User: The target is acyl carrier protein: MERAEIISQILAILEDVAEVSPEDVNENSVLMDDLDLSSMEILTIVADLEETFGLRIPEKELRNFVTIGDLVDYLAANAG

The starting antibody Fv, numbered sequentially along each chain: VH: QVQLQQSGAELVKPGASVKLSCKASGYTITIDTVYWVKQRPGQGLEWIGEIRTYSGKTNFNEKFKSKATLTVDKSSSTAYMQLSSLTSEDSAVYYCTRILATGYWGQGTLVTVSA VL: DIQMTQSPASLSVSVGETVTITCRASENVDRFVAWYQQKQGKSPQLLVYAASKLADGVPSRFSGSGSGTQYSLKINSLQSEDFGSYYCQHYKDKPMTFGGGTKLEIK

Computed backbone of the complex, before any changes:
């Protein structure tokens, strides 16, 4: 799956969970500080990503997700 | 493995302040939120507030906004909560938790206010 | 503030029974609900988040469900280690609030 398609899916989930405008988001966007996401919201987004991509993300991986790019990198490596 | 070690029990007089600590060990976590929760004996749980370990941004339950001050020392992986102007209503066990650190809670710190 | 009304407050059950604990939010919390278990003398631990997602390491006999204002935690085939207190919590808005708790006791 191409990175652009992965990003598109992440943005759809972000808009649904946090009402984030997709036009202002890029791979360098920091989940908590730039997008104002709480830890519980990040858990919820990850649960939605698991469902969308048909995979399980161990909770130990969540500490590594600082930016959108980190999510994209993980999904590109593991969903394919 | 991640562990949250909270500071020891406090016995303090009304009107004093106390500073509780919550130290993470076993892994360096760069992004998380530290939640602080109050539990009075035999009662339920109250969310006090939270602090983001990356930015230091805080959010508070309005009930505790003038009572609690939250800080983080990134170099020691330690979060702090200071409780001010203590009264008997502040006597409780206080927990810290880091959800993205596999849902671990600290062991709790008992604060007893009174003679 | 959003209030979480949890029921029952206590429940006396036997090992092997199925238990359902419910939580009603005072307004729509849109699946932003977590459940916690607190065993006697211990700290709480996360069981469920996003209404229905099990935290890692939680046995599959636990399940969460619900939408809108109505949420449930179900424990199938209760085990001896499941006795203790259970709390729901919303994280839709600040402040996050907990239900009053359900104490699960051996019958």
């Amino acid at each position: 799956m191409e990175r652009a398609e992965i990003i598109s899916q992440i943005l759809a989930i972000l808009e649904d969970v946090a009402e984030v405008s997709p036009e202002d988001v890029n791979e360098n966007s920091v989940l908590m500080d730039d997008l104002d996401l709480s830890s519980m919201e990040i858990l919820t987004i990850v649960a939605d990503l698991e469902e969308t991509f048909g995979l399980r993300i161990p909770e130990k991986e969540l500490r590594n997700f600082v930016t959108i790019g980190d999510l994209v990198d993980y999904l590109a490596a593991n969903a394919g | 493995q991640v562990q949250l070690q909270q500071s020891g029990a406090e016995l303090v007089k009304p009107g004093a302040s106390v500073k509780l600590s919550c130290k993470a060990s076993g892994y360096t976590i760069t992004i998380d939120t530290v939640y602080w929760v109050k539990q009075r004996p035999g009662q339920g749980l109250e969310w006090i507030g939270e602090i983001r370990t990356y930015s230091g941004k805080t959010n508070f339950n309005e009930k505790f906004k003038s009572k609690a001050t939250l800080t983080v020392d990134k170099s020691s992986s330690t979060a702090y909560m200071q409780l001010s102007s203590l009264t008997s209503e502040d006597s409780a066990v206080y927990y810290c938790t880091r959800i993205l650190a596999t849902g671990y809670w600290g062991q709790g710190t008992l604060v007893t206010v009174s003679a | 503030d959003i209030q979480m009304t949890q029921s029952p407050a206590s429940l006396s059950v036997s090992v092997g029974e199925t238990v359902t604990i419910t939580c009603r939010a005072s307004e729509n919390v849109d699946r932003f609900v977590a459940w916690y278990q607190q065993k006697q003398g211990k700290s709480p631990q996360l069981l469920v988040y996003a209404a229905s997602k099990l935290a890692d390491g939680v046995p599959s006999r636990f399940s969460g469900s619900g939408s809108g204002t109505q949420y449930s935690l179900k424990i199938n085939s209760l085990q001896s280690e499941d006795f203790g207190s259970y709390y729901c919590q919303h994280y839709k808005d600040k402040p996050m609030t907990f239900g009053g708790g359900t104490k699960l006791e051996i019958k």

Advisor: Every structure and outcome here is computed rather than measured, with each effect drawn from comparing predicted interfaces.

User: Characterise the binding outcome of heavy-chain Arg52Glu.

Advisor: Predicted binding is impaired, so the starting design remains the current lead. In CDR-H2, Arg52 forms a salt bridge with target Asp36, packs against Met32 and hydrogen-bonds to its backbone. Glutamate loses all this and puts a negative charge near target Asp33 and Asp36, which probably repel it.

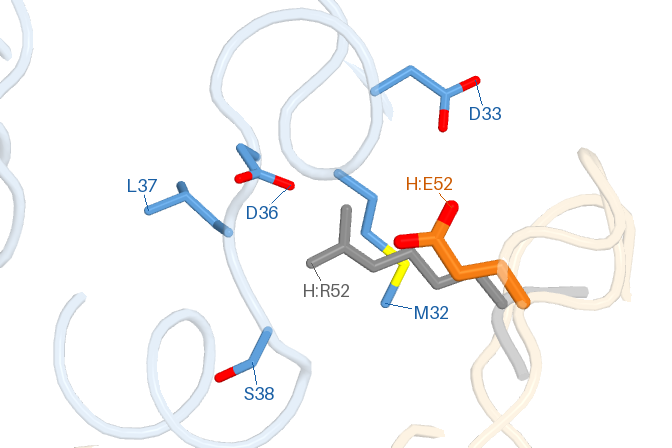
Heavy-chain Arg52Glu near target Met32, Asp33 and Asp36, with the old side chain gray, the new one orange and target residues blue. The close-ups each come from a single predicted structure, whose polar contacts are dashed; only those that persist from model to model count as bonds in the text.

User: Should I prioritize heavy-chain Ile31His with light-chain Phe32Leu?

Advisor: Yes, predicted binding rises, and this mutant becomes the current lead. In CDR-H1, histidine rests against target Val66 as isoleucine does. In CDR-L1, leucine keeps phenylalanine's contact with target Thr44 but gives up Val17. These contacts don't explain the gain, and neither swap can be credited alone.

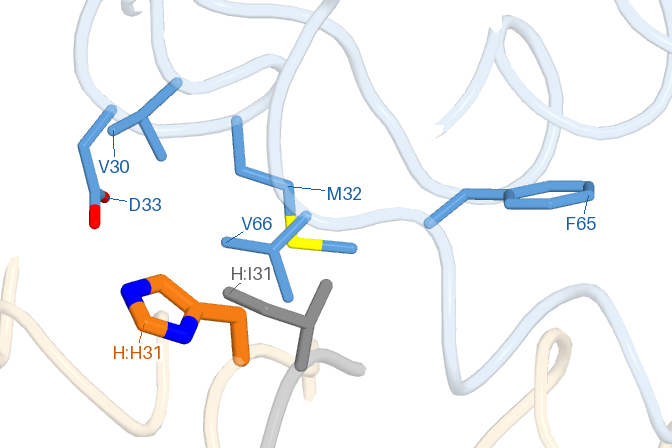
Heavy-chain Ile31His beside target Met32 and Val66.

User: Do heavy-chain Thr30Trp and Tyr35Leu, with light-chain Asp56Lys, reduce the hold on the target?

Advisor: No, the modelled hold is about the same, and the current lead stays. Heavy-chain Thr30 only grazes target Val66, and tryptophan finds no steady partner. Leucine drops Tyr35's packing and hydrogen bond at target Ser39. In CDR-L2, lysine trades a salt bridge with target Arg56 for a like-charge pairing and loses the hydrogen bonds to Glu59, though it also removes an acid from beside that glutamate. The lost contacts may be dispensable, or the effects may offset.

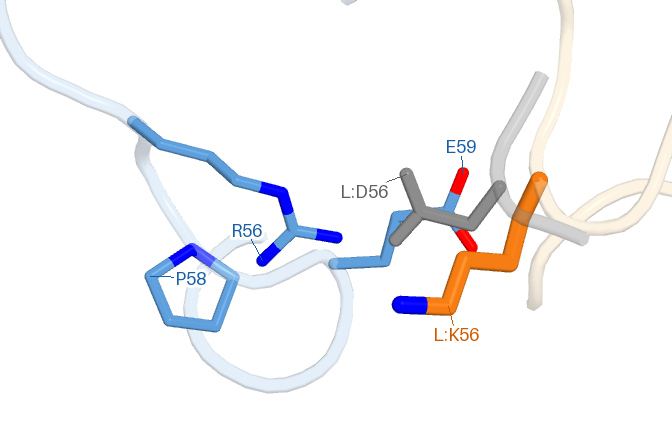
Light-chain Asp56Lys beside target Arg56 and Glu59.

User: Does the light-chain Leu32Ala mutant still hold on as well?

Advisor: No, it is predicted to hold less well. Alanine seems too short to replace leucine's packing on target Thr44. Light-chain Arg31 also loses its salt bridge to target Asp16, and heavy-chain Tyr35 lets go of target Ser39, although heavy-chain Thr33 gains a hydrogen bond there.

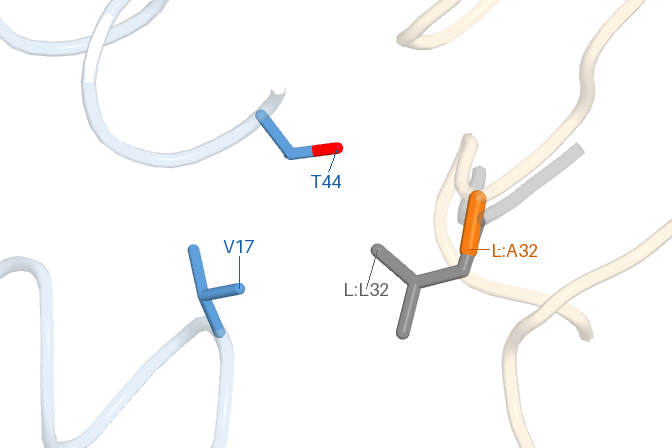
Light-chain Leu32Ala near target Val17 and Thr44.

User: Say whether light-chain Tyr49Arg raises binding.

Advisor: It doesn't; predicted binding falls sharply. This framework tyrosine lies against target Leu43, whereas arginine only brushes Leu43 and Ala47. Light-chain Ala50 comes off target Thr44, and light-chain Arg31 loses its bridges to target Asp16 and Asp48. Even on an acidic target, a positive charge appears to be a poor substitute for a ring covering a nonpolar patch.

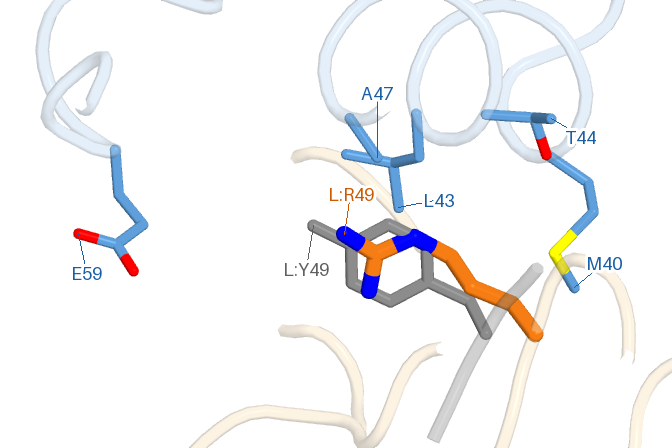
Light-chain Tyr49Arg near target Leu43 and Ala47.

User: What do heavy-chain Tyr54Phe and Thr102Asn, with light-chain Leu32Asp, do to the strength of the complex?

Advisor: They weaken it in the prediction. Heavy-chain positions 54 and 102 only skim target Asp33 and Glu59, respectively, before and after. Aspartate gives up most of leucine's contact with target Thr44, and both light-chain Arg31 salt bridges vanish. That makes Leu32Asp the likeliest cause, though it isn't isolated.

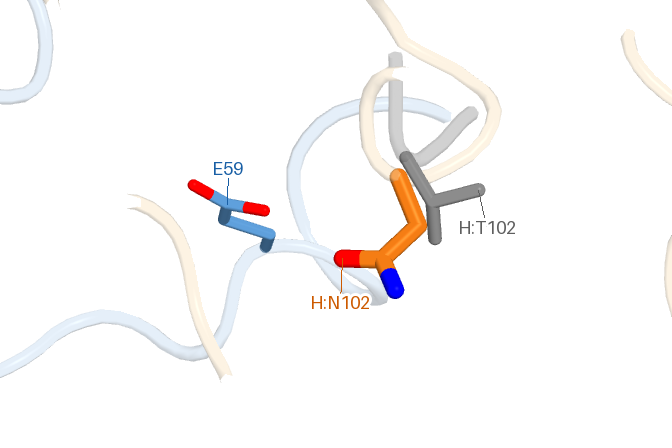
Heavy-chain Thr102Asn beside target Glu59.

User: How would you characterise light-chain Arg31Ile, Tyr49Phe and Tyr91Arg together?

Advisor: Predicted binding is severely impaired, and the mutant has no reliable placement on the target, so its contacts are unknown. In the current lead, Arg31 bridges target Asp16 and Asp48, Tyr49 covers Leu43, and Tyr91 in CDR-L3 packs against Met40 and Glu41 while hydrogen-bonding to Thr44. Isoleucine cannot form salt bridges, but any of the swaps could contribute.

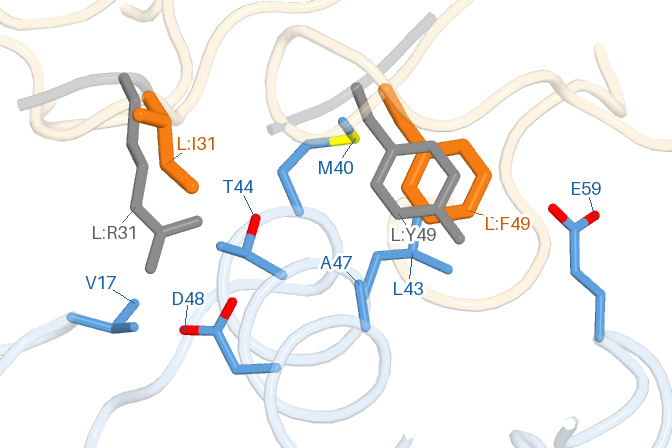
Light-chain Tyr49Phe and Arg31Ile, overlaid on the current lead's pose, near target Val17, Leu43 and Asp48.

User: Is heavy-chain Tyr35Asn and Ser55Ile, plus light-chain Tyr91Pro, a mutant to prioritize?

Advisor: No, predicted binding drops steeply. Asparagine loses Tyr35's hold on target Ser39, and isoleucine replaces Ser55's hydrogen bond to target Asp33 with packing alone. Proline keeps the contact with target Met40 but not Glu41 or Thr44. Burying part of an acid without a polar partner could be costly, as could constraining CDR-L3 with proline.

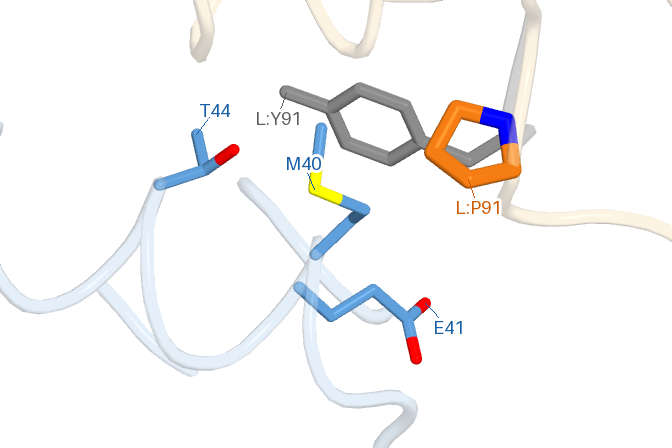
Light-chain Tyr91Pro near target Met40, Glu41 and Thr44.

User: Does light-chain Leu32Ile loosen the hold?

Advisor: Yes, the computed hold is greatly reduced. Isoleucine packs against target Val17 instead of Thr44. Light-chain Arg31 loses both salt bridges and heavy-chain Leu100 leaves target Ile42, despite some new heavy-chain contacts elsewhere. The two isomers are equal in size, so shape is the probable cause: isoleucine branches closer to the backbone and may shift how the loop sits.

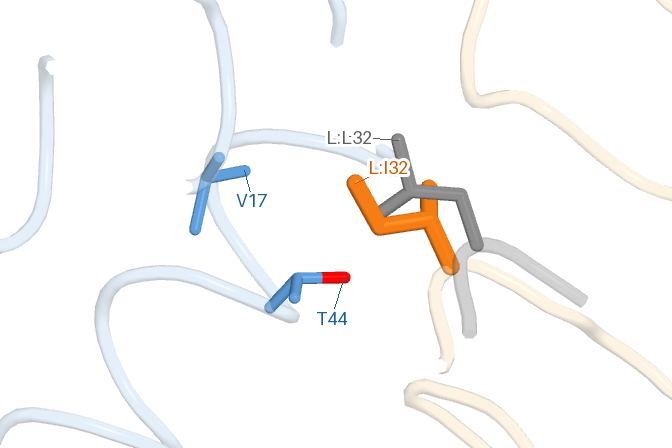
Light-chain Leu32Ile near target Val17 and Thr44.

User: With heavy-chain His31Asn and Thr33Ser, does the antibody hold on as well?

Advisor: Yes, about as well in the prediction, so the current lead stays. Asparagine keeps histidine's contact with target Val66 and adds Met32, while serine, like threonine, only grazes target Met32 and Ser39. Heavy-chain Leu100 leaves target Met32, and light-chain Asp56 loses its hydrogen bonds to target Glu59. This part of CDR-H1 appears to tolerate small polar residues.

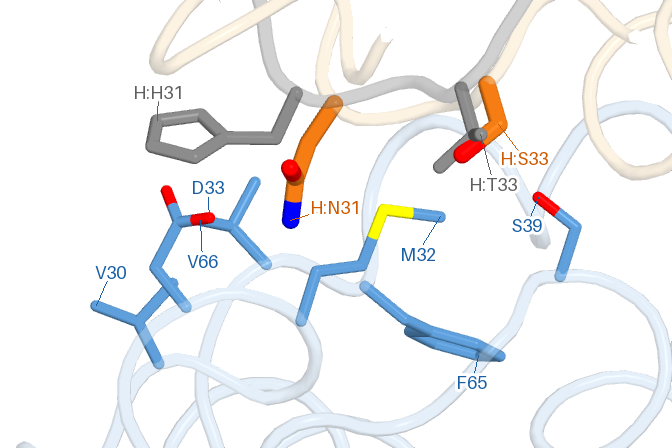
Heavy-chain His31Asn and Thr33Ser near target Met32, Ser39 and Val66.

User: Say whether heavy-chain His31Lys with Arg52Met raises binding.

Advisor: It doesn't; it lowers predicted binding. Lysine still rests on target Val66. Methionine packs against target Met32 and Asp33 but cannot supply arginine's salt bridge to Asp36 or its hydrogen bond to the Met32 backbone. Losing those polar links is the likelier cause, though the swaps come together.

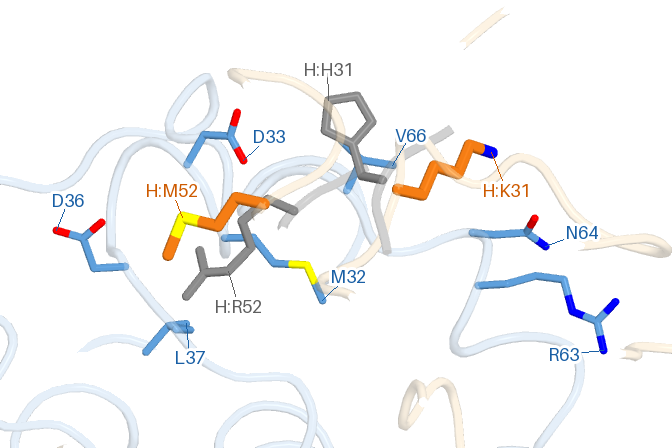
Heavy-chain Arg52Met and His31Lys near target Met32, Asp36 and Val66.

User: What do heavy-chain Asp32Tyr and light-chain Leu32Phe do to the complex?

Advisor: They are predicted to weaken it greatly. Tyrosine, like aspartate, only skims target Met32 and Ser39, now brushing Arg63 too. The restored phenylalanine regains target Val17 alongside Thr44. Elsewhere, heavy-chain Ile29 leaves target Arg63, and heavy-chain Leu100 leaves target Met32. The added bulk may unsettle the fit, but neither swap is isolated.

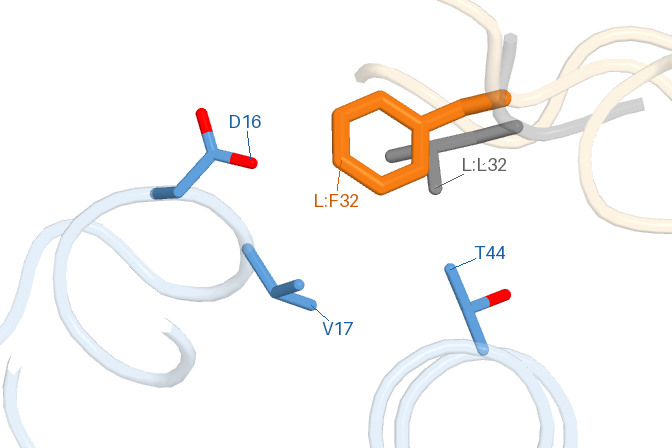
Light-chain Leu32Phe near target Asp16, Val17 and Thr44.

User: Characterise the outcome of heavy-chain Tyr35Ala with light-chain Ala50Gln.

Advisor: Predicted binding is impaired. Alanine loses Tyr35's contacts with target Ser39. In CDR-L2, glutamine keeps the packing on target Thr44 and adds a hydrogen bond to Asp48, and light-chain Lys53 gains a bridge to target Glu51. However, light-chain Arg31 loses both of its bridges, perhaps partly because glutamine competes for Asp48.

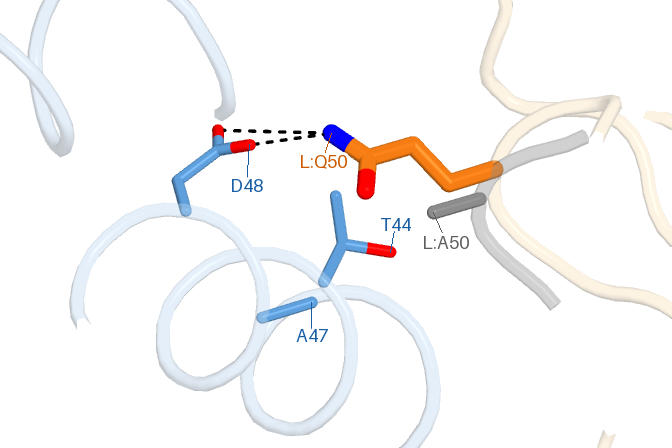
Light-chain Ala50Gln near target Thr44, Ala47 and Asp48.

User: Should I prioritize light-chain Asp30Asn?

Advisor: Yes, predicted binding rises, making this the current lead. The CDR-L1 aspartate has no steady target contact, whereas asparagine hydrogen-bonds to the backbone of target Asp16. The amide offers a donor and removes a negative charge near an acidic surface, which plausibly outweighs one lost hydrogen bond between light-chain Asp56 and target Glu59.

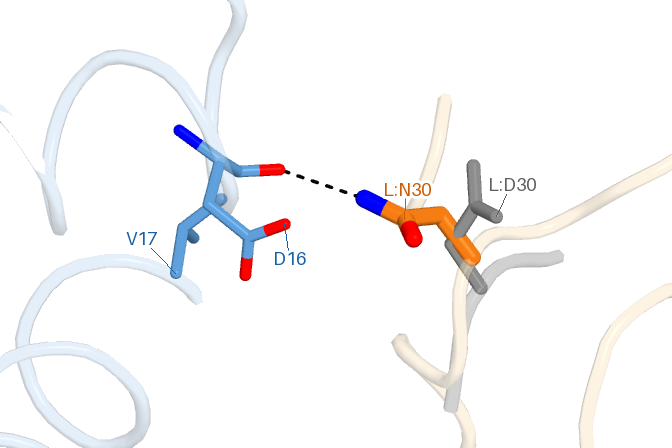
Light-chain Asp30Asn beside target Asp16 and Val17.

User: Do heavy-chain Ile99Leu and light-chain Val33Leu and Tyr91Gly reduce the hold?

Advisor: No, the modelled hold becomes firmer, and all three join the current lead. In CDR-H3, Leu99 keeps isoleucine's contact with target Ser39 but not Met40. Light-chain Leu33 just reaches target Met40, where valine has no steady contact. Glycine gives up Tyr91's packing and its hydrogen bond to target Thr44.

Meanwhile, heavy-chain Leu100 and Thr102 gain packing on target Leu43 and Glu59, respectively, and light-chain Asn30 adds a hydrogen bond to the target Val17 backbone. Removing the ring may let the surrounding loops settle closer, though no single swap can be credited.

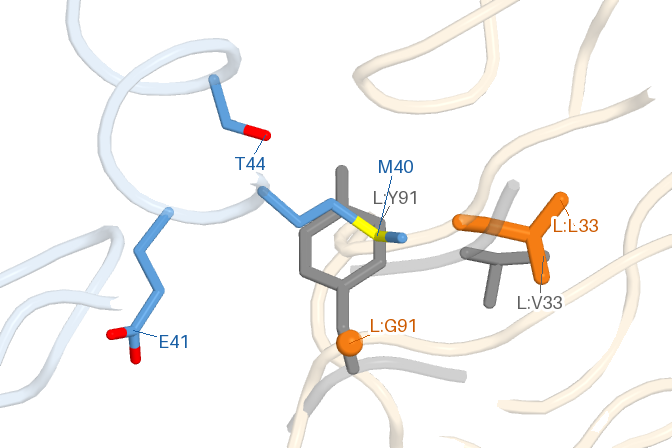
Light-chain Tyr91Gly and Val33Leu near target Met40, Glu41 and Thr44.

User: Does the heavy-chain Arg52Ser mutant still hold on as well?

Advisor: No, its predicted hold is weaker. Arginine here bridges target Asp36, packs on Met32 and hydrogen-bonds to the Met32 and Leu37 backbones, while serine only grazes Asp33. Since glutamate and methionine also appear in weaker mutants, this site seems to need both reach and a positively charged donor.

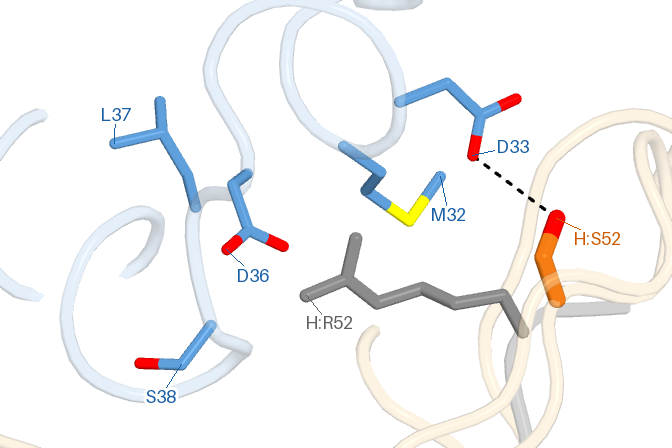
Heavy-chain Arg52Ser near target Met32, Asp33, Asp36 and Leu37.

User: Say whether heavy-chain Asp32Pro with Leu99Tyr raises binding.

Advisor: It doesn't; predicted binding is far lower. Proline keeps aspartate's faint touch on target Met32 but not Ser39, and tyrosine packs on target Ser39 as leucine does. Such small contact changes don't explain the drop, though proline could distort CDR-H1 or tyrosine could crowd CDR-H3.

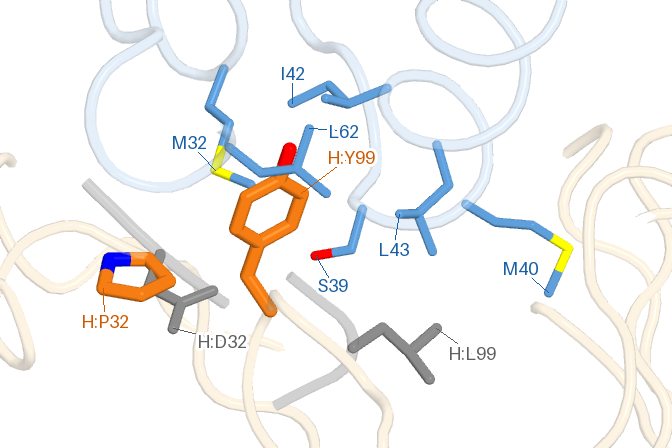
Heavy-chain Leu99Tyr and Asp32Pro near target Met32, Ser39 and Met40.

User: Which design is best overall, and what does this target want?

Advisor: The current lead, carrying heavy-chain Ile31His and Ile99Leu with light-chain Asp30Asn, Phe32Leu, Val33Leu and Tyr91Gly. It has a confidently modelled interface and is predicted to bind far better than the start.

Its sequence: VH: QVQLQQSGAELVKPGASVKLSCKASGYTITHDTVYWVKQRPGQGLEWIGEIRTYSGKTNFNEKFKSKATLTVDKSSSTAYMQLSSLTSEDSAVYYCTRLLATGYWGQGTLVTVSA VL: DIQMTQSPASLSVSVGETVTITCRASENVNRLLAWYQQKQGKSPQLLVYAASKLADGVPSRFSGSGSGTQYSLKINSLQSEDFGSYYCQHGKDKPMTFGGGTKLEIK

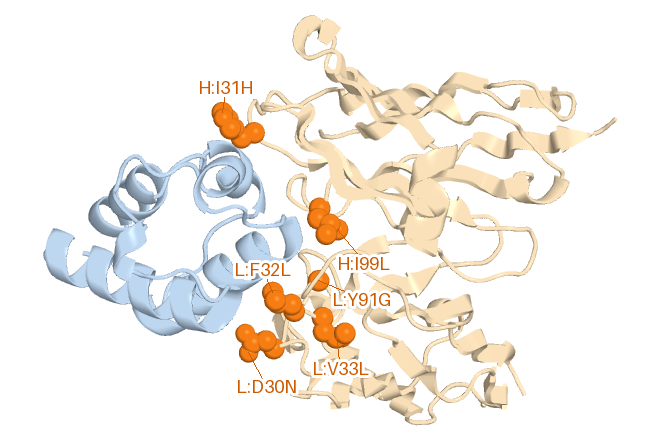
The whole final complex, with the target pale blue, the antibody pale orange and side chains differing from the start as orange spheres.

The predictions favor a close nonpolar fit along the target helix bearing Ser39, Met40, Leu43 and Thr44. Light-chain Leu32 and Tyr49 and heavy-chain Leu99 and Leu100 supply much of it, and light-chain position 91 can be as small as glycine in this setting.

Around that core, they favor positive charges and hydrogen-bond donors facing the target's acids: heavy-chain Arg52 at Asp36, light-chain Arg31 at Asp16 and Asp48, and light-chain Asn30 at the Asp16 and Val17 backbones. Heavy-chain positions 31 and 33 appear more forgiving.

They disfavor replacing heavy-chain Arg52, placing acids beside the target's acids, putting arginine at light-chain 49, and shrinking or reshaping light-chain Leu32. Swaps that cost light-chain Arg31 its salt bridges consistently accompany weaker predicted binding, even when new contacts form elsewhere.